Client: My target is a STAS/SEC14 domain-containing protein from Desulfobacterales: MNNTIYMKEGYVKVNYKPETGVVYILWKNLFNQDIVRECCERQLEEVHKGAKILVANISNAKGVVLEETQKWFKSYLFPAYAKAGLKAIITIDSKVLITRLTARRWTQVGSRFVFDMVTVRSKEEAAKTAANYL

My starting design is an 81-residue minibinder: DSFEKNIELLEEFREEAKEMKDEDDEEDEREVKVMKDFYKDVEEDDIDISVSELLIKLSKKISKELDKYRKKKGDDDDDDD

Structure prediction before any mutation:
């Protein structure tokens, strides 16, 4: 059973699968940093409730995550994820080059924490990777 | 010092993009071209804009170019009536 835990039309939709502990984030548009931060806060709420894996699907997304937001990942979000017991963030990479660059940066930021940062190229790879943590 | 620092950061970003592009991907090549051309519009008087604001402008310009490219590809736009 999938539950929508967050949605901003035109930007992002987040579903949680409690049977696997996986949160799926389908990004369309990363240009609004307030939406990015608010969405990530809602993901953190699910990690506190026992979610283990975040799958950030940016395969068809556009836009960038700005340096201020990346610093916020480093100083607040990722430490909170680690403390709450998150196992992995799996990113399904974007077809848009500049968006891939922004994902490379948050992967580098996240690599210092106890949870794994994994980048894959498809939903199928994401499913295989997520199975390693179940 | 902010103007020179911002230009250096944009150059690093552009070089990283060239490194990451897929040689067979026409959209990646168009993005790199937009990045190259973007510097033509950056003037010393305009550089009070933060690097974040410049990056947003660049990313929106890229998004518009990709939308145009995808429409032309789908429209078969070699019609010259």
């Amino acid at each position: 059973m999938n539950n929508t835990i967050y949605m901003k039309e035109g930007y992002v939709k987040v579903n949680y699968k409690p049977e696997t502990g996986v949160v799926y984030i389908l990004w369309k548009n990363l240009f609004n940093q307030d939406i990015v931060r608010e969405c990530c806060e809602r993901q953190l709420e699910e990690v506190h409730k026992g979610a283990k894996i975040l799958v950030a699907n940016i395969s068809n997304a556009k836009g960038v995550v700005l340096e201020e937001t990346q610093k916020w990942f480093k100083s607040y979000l990722f430490p909170a994820y680690a403390k709450a017991g998150l196992k992995a963030i799996i990113t399904i990479d974007s077809k848009v080059l500049i968006t891939r660059l922004t994902a490379r940066r948050w992967t580098q930021v996240g690599s210092r924490f106890v949870f794994d940062m994994v980048t894959v190229r498809s939903k199928e790879e994401a499913a295989k990777t997520a199975a390693n943590y179940l | 010092d902010s103007f020179e620092k911002n230009i250096e950061l944009l150059e690093e970003f552009r070089e990283e993009a060239k490194e990451m592009k897929d040689e067979d991907d026409e959209e990646d090549e168009r993005e790199v071209k937009v990045m190259k051309d973007f510097y033509k519009d950056v003037e010393e008087d305009d550089i009070d804009i933060s690097v974040s604001e410049l990056l947003i402008k660049l990313s929106k310009k890229i998004s518009k170019e990709l939308d145009k490219y995808r429409k032309k590809k789908g429209d078969d736009d070699d019609d010259d009536d």

How does it sit?

Consultant: All structures and binding effects here are computed rather than measured. The binder's first two helices meet a target helix carrying L97, I98, R100, L101 and R104, pairing nonpolar side chains with the hydrophobic residues and acids with the arginines. Its third helix reaches I98 and the target's loop residues F31, V64, L66 and V96.

Client: Binder F13, in helix 1, rests against target I98, L101 and R105. Is F13→N expected to increase affinity?

Consultant: No; a large decrease is expected. The variant has no reliable pose. A small polar amide is probably a poor cover for this hydrophobic patch.

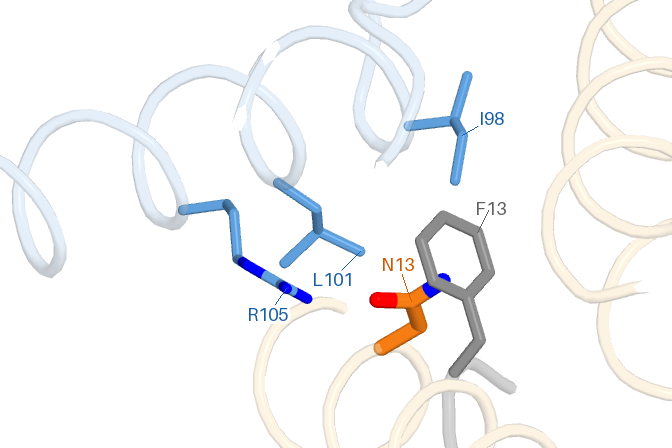
F13→N beside target I98, L101 and R105, with the old side chain gray, the new one orange and target residues blue. In every panel, a dashed line is a polar contact in that particular model; the discussion ignores those that don't recur across predictions.

Client: Binder loop residue D22 makes no consistent contact. Would the D22→E variant be predicted to bind less well than the incumbent, our best design so far?

Consultant: No, comparable binding is predicted, so D22 stays. The glutamate forms a salt bridge with target R121, but water may compete for so peripheral a pairing.

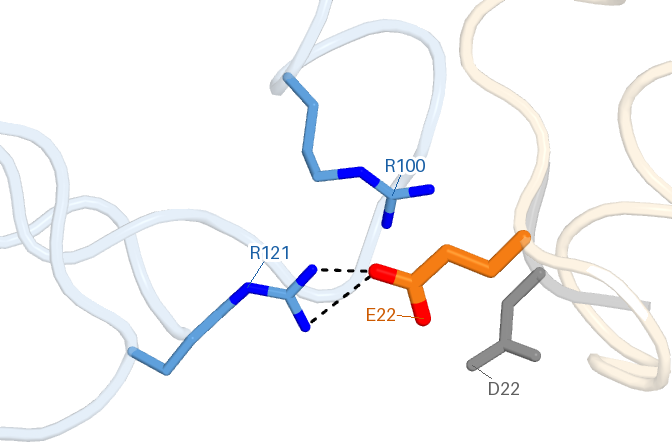
D22→E with target R100 and R121.

Client: Binder S63, in helix 3, just grazes target K62. Should I expect S63→V to boost binding?

Consultant: Yes, a boost is predicted, and this becomes the incumbent. Valine packs against K62, presumably using the hydrocarbon stretch of the lysine's side chain.

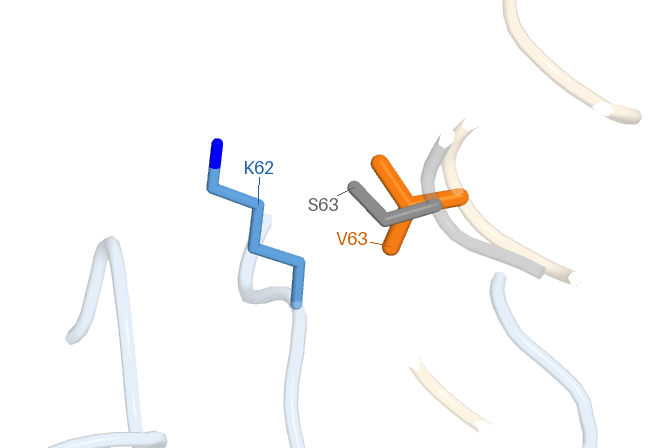
S63→V with target K62.

Client: Binder F13 now lies against target I98 and L101. Any binding benefit from F13→L?

Consultant: Yes, a predicted benefit, and it carries forward. Leucine packs on L101. With no added contact, the gain is hard to explain, though alongside the asparagine result it suggests that hydrophobicity matters here and a ring is unnecessary.

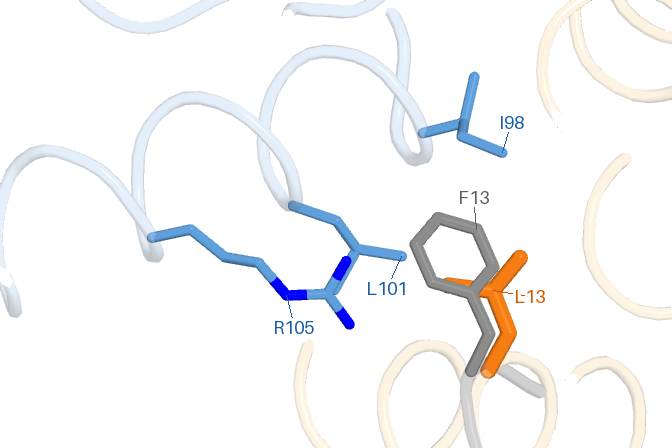
F13→L with target I98, L101 and R105.

Client: Binder D28, in helix 2, touches target L97 and forms a salt bridge with R100. Is D28→G expected to increase affinity?

Consultant: No; essentially no change is expected, and D28 stays. Glycine loses the bridge and only brushes L97, while binder E16 loses its packing on R104. Binder M20 and K21 settle against L97, which may compensate.

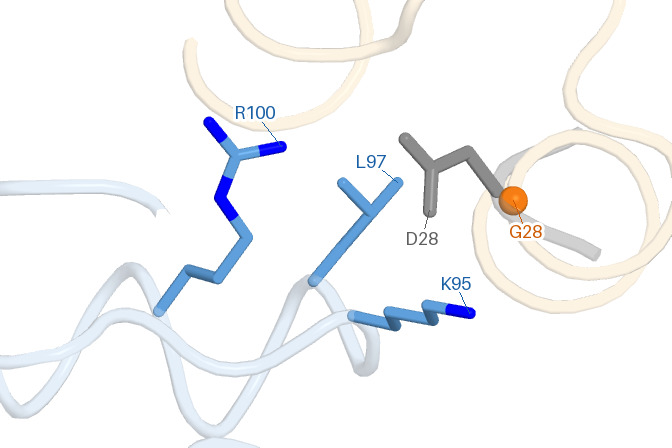
D28→G with target K95, L97 and R100.

Client: Binder A17, in helix 1, sits on target L97. Binder E31, in helix 2, packs against V96 and L97 and hydrogen-bonds to the backbone of L97 and I98. Would the A17→K/E31→Q variant be expected to bind less well than the incumbent?

Consultant: Yes, much weaker binding is predicted. K17 brings positive charge close to target R100, and Q31 bonds to the backbone of K95 and L97. The pose shifts: binder L9 meets L101, but E16 loses packing on L101 and R104, and E19 loses a salt bridge to R104. Either charge repulsion or the altered backbone bonding could be responsible.

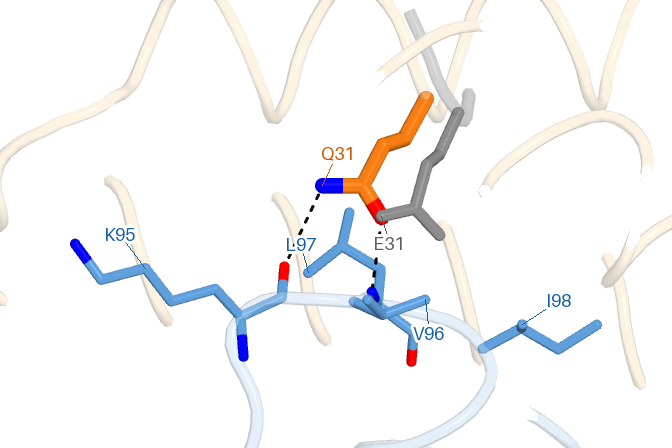
E31→Q with target K95, V96, L97 and I98.

Client: Binder I56, in helix 3, contacts the target's L66. Should I expect I56→M to boost binding?

Consultant: No, the prediction is about level, so I56 remains. Methionine reaches target F31 as well as L66, but its flexibility may offset the extra packing.

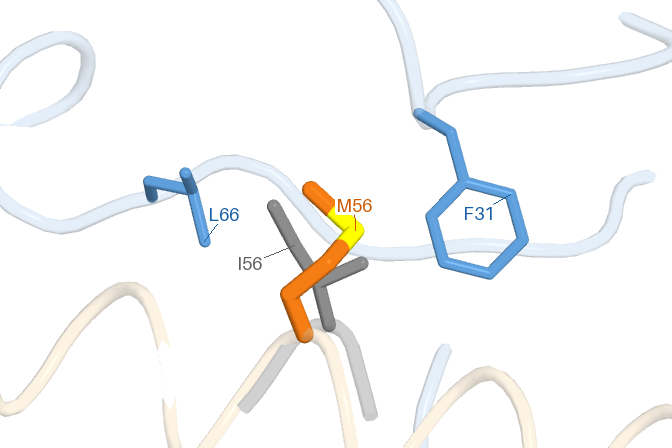
I56→M with target F31 and L66.

Client: Binder E16, in helix 1, packs against target L101 and R104 and forms salt bridges with R104 and R105. Any binding benefit from E16→A?

Consultant: None. It's a predicted liability, and E16 stays. Alanine makes only glancing contact with L101 and R104, apparently lacking both the reach and the charge this spot rewards.

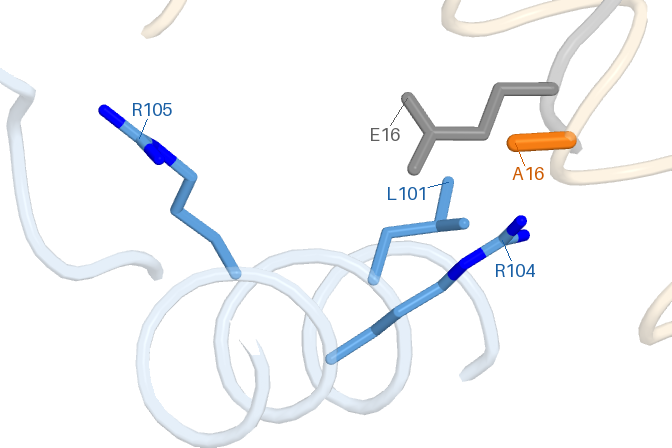
E16→A with target L101, R104 and R105.

Client: Binder E19, a turn further along, pairs with target R104. Is E19→W expected to increase affinity?

Consultant: No; a large decrease is expected, with no dependable placement of the binder. Tryptophan cannot form the salt bridge, and its bulk may also interfere.

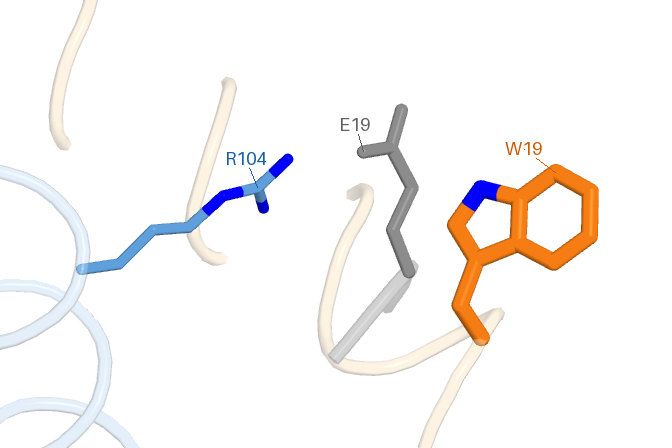
E19→W laid onto the incumbent's pose, with target R104.

Client: Binder S52, in helix 3, touches target L66 and hydrogen-bonds to E68. Would the S52→T variant be predicted to bind less well?

Consultant: Yes, far weaker binding is expected, and the pose becomes uncertain. Threonine keeps the hydroxyl, so its extra methyl may crowd the site or strain the helix, but the contacts don't explain so large a drop.

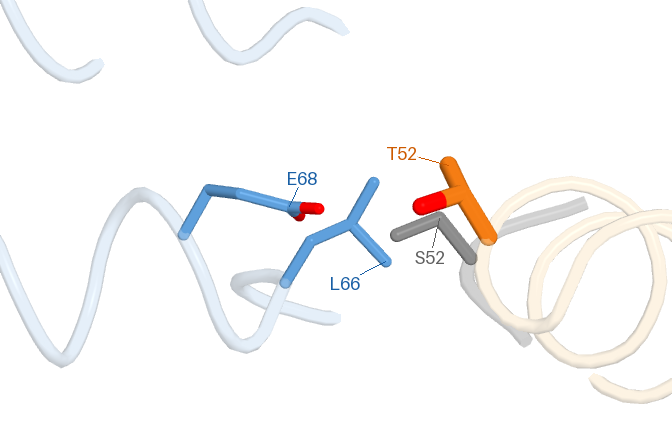
S52→T laid onto the incumbent's pose, with target L66 and E68.

Client: Binder E16 engages target L101, R104 and R105, while binder I56 rests on target L66. Should I expect E16→I/I56→W to boost binding?

Consultant: No, expect a steep decline, with no convincing complex. Losing the acid fits the alanine result, and tryptophan may be too large where methionine is tolerated. Their shares can't be separated.

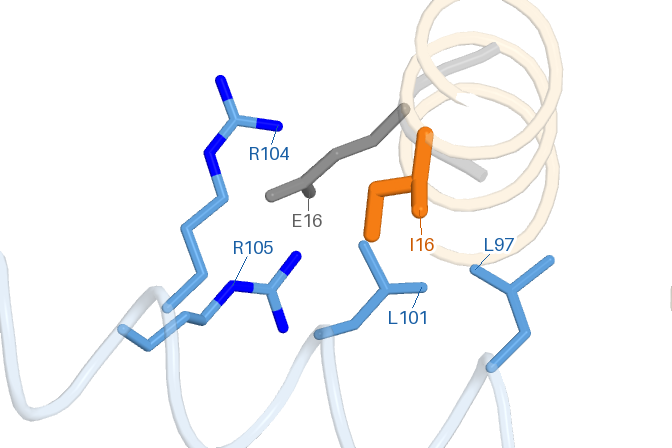
E16→I laid onto the incumbent's pose, with target L97, L101, R104 and R105.

Client: Binder D28 meets target L97 and R100, and the binder's own L66, in helix 3, packs against target V96. Any binding benefit from D28→M/L66→W?

Consultant: None. It's a severe predicted liability, leaving no trustworthy pose. Since glycine is tolerated at 28, losing the acid is an unlikely explanation by itself. Added bulk at either position could be the trouble.

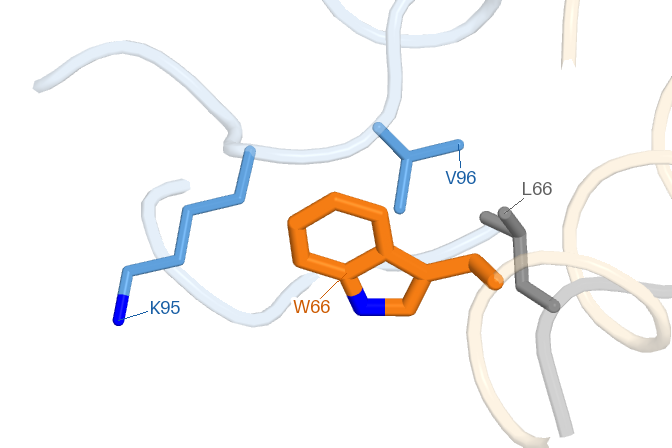
Binder L66→W with target K95 and V96.

Client: Binder E19 pairs with target R104, and binder K21, in the loop, skims L97 and R100. Is E19→D/K21→E expected to increase affinity?

Consultant: No; a large decrease is expected. Neither new residue holds a lasting contact. Aspartate keeps the charge but may be too short to reach R104, though K21→E could also contribute.

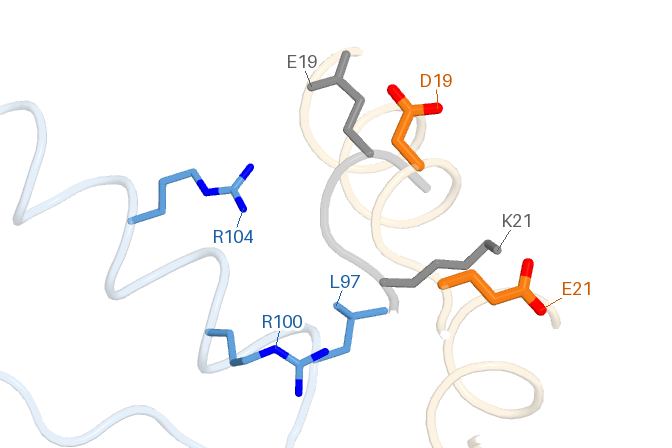
E19→D/K21→E with target L97, R100 and R104.

Client: Binder Y39, in helix 2, has no regular target contact, and binder S59, in helix 3, lies against target F31 and V64. Would the Y39→R/S59→A variant be expected to bind less well than the incumbent?

Consultant: No; much better binding is predicted, and both edits carry forward. R39 also makes no regular contact, while A59 keeps F31 and V64. Removing a hydroxyl from a nonpolar contact plausibly helps, and alanine favors helices, but R39 could act indirectly, so neither edit gets sole credit.

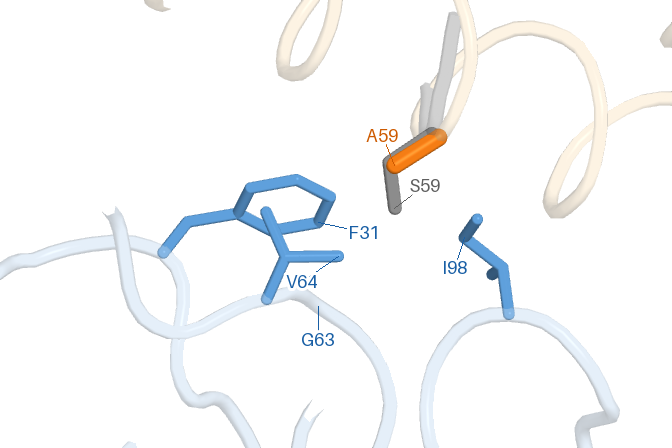
S59→A with target F31, G63, V64 and I98.

Client: Binder I62, in helix 3, packs against target I98. Should I expect I62→Y to boost binding?

Consultant: No, expect a sharp decline, with no well-defined pose. The larger, hydroxyl-bearing ring probably fits poorly against I98.

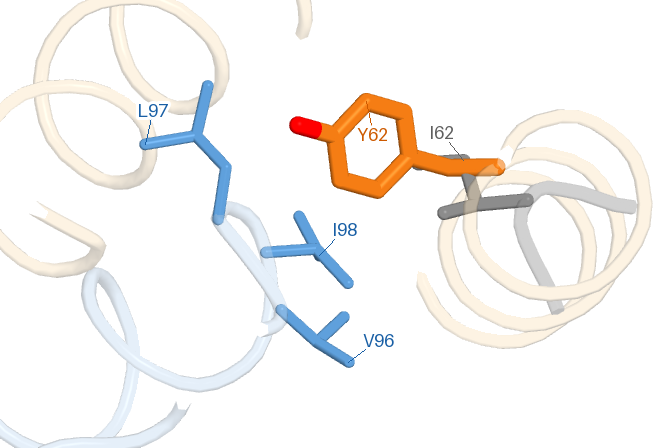
I62→Y laid onto the incumbent's pose, with target V96, L97 and I98.

Client: For that same isoleucine on target I98, any binding benefit from I62→Q?

Consultant: None. It's a major predicted liability, again without a reliable pose. Glutamine is slimmer than tyrosine but polar, so together they suggest this site wants a compact hydrocarbon side chain.

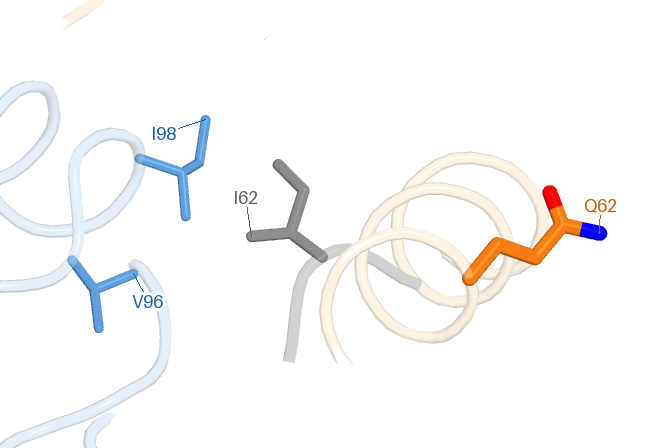
I62→Q laid onto the incumbent's pose, with target V96 and I98.

Client: Binder E19 bridges to target R104, and binder A59 sits against F31 and V64. Is E19→Q/A59→E expected to increase affinity?

Consultant: No; a large decrease is expected. Q19 has no stable contact, and E59 touches F31 and K62 but leaves V64. Binder L13 loses L101, and E16 loses both its packing and its bridge with R104. Neutralizing 19 and putting a charge against a nonpolar patch could each hurt.

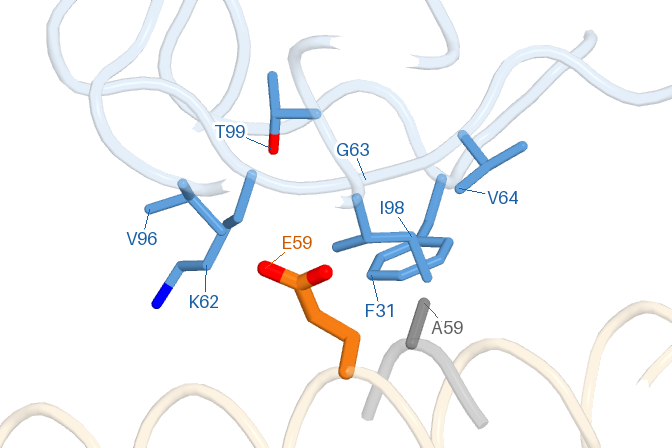
A59→E with target F31, K62, V64 and I98.

Client: Which design comes out best?

Consultant: The one carrying F13→L/Y39→R/S59→A/S63→V. It is predicted to bind far better than the start, with a confidently modelled interface: DSFEKNIELLEELREEAKEMKDEDDEEDEREVKVMKDFRKDVEEDDIDISVSELLIKLAKKIVKELDKYRKKKGDDDDDDD

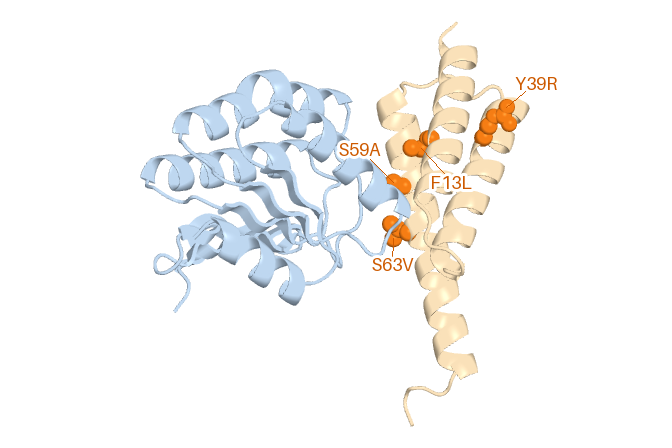
The whole final complex, with the target pale blue, the binder pale orange and side chains that differ from the start as orange spheres.

Client: So what does this target want from a binder?

Consultant: The predictions favor compact nonpolar side chains on its hydrophobic surface: binder L13 on I98 and L101, I62 on I98, and V63 along K62. Binder A59, introduced together with R39, sits on F31 and V64, and position 56 takes isoleucine or methionine. They also favor glutamates at binder 16 and 19, facing R104, and serine at 52. The salt bridges to R100 and R121 seem less important.

Binder A17, M20, E31, M35 and L66 also line the modelled interface, though none is edited alone. The predictions argue against asparagine at 13, tyrosine or glutamine at 62, threonine at 52, and removing or shortening the acids facing R104. Evidence from paired edits also cautions against positive charge near R100, an acid at 59, and tryptophan at binder 56 or 66.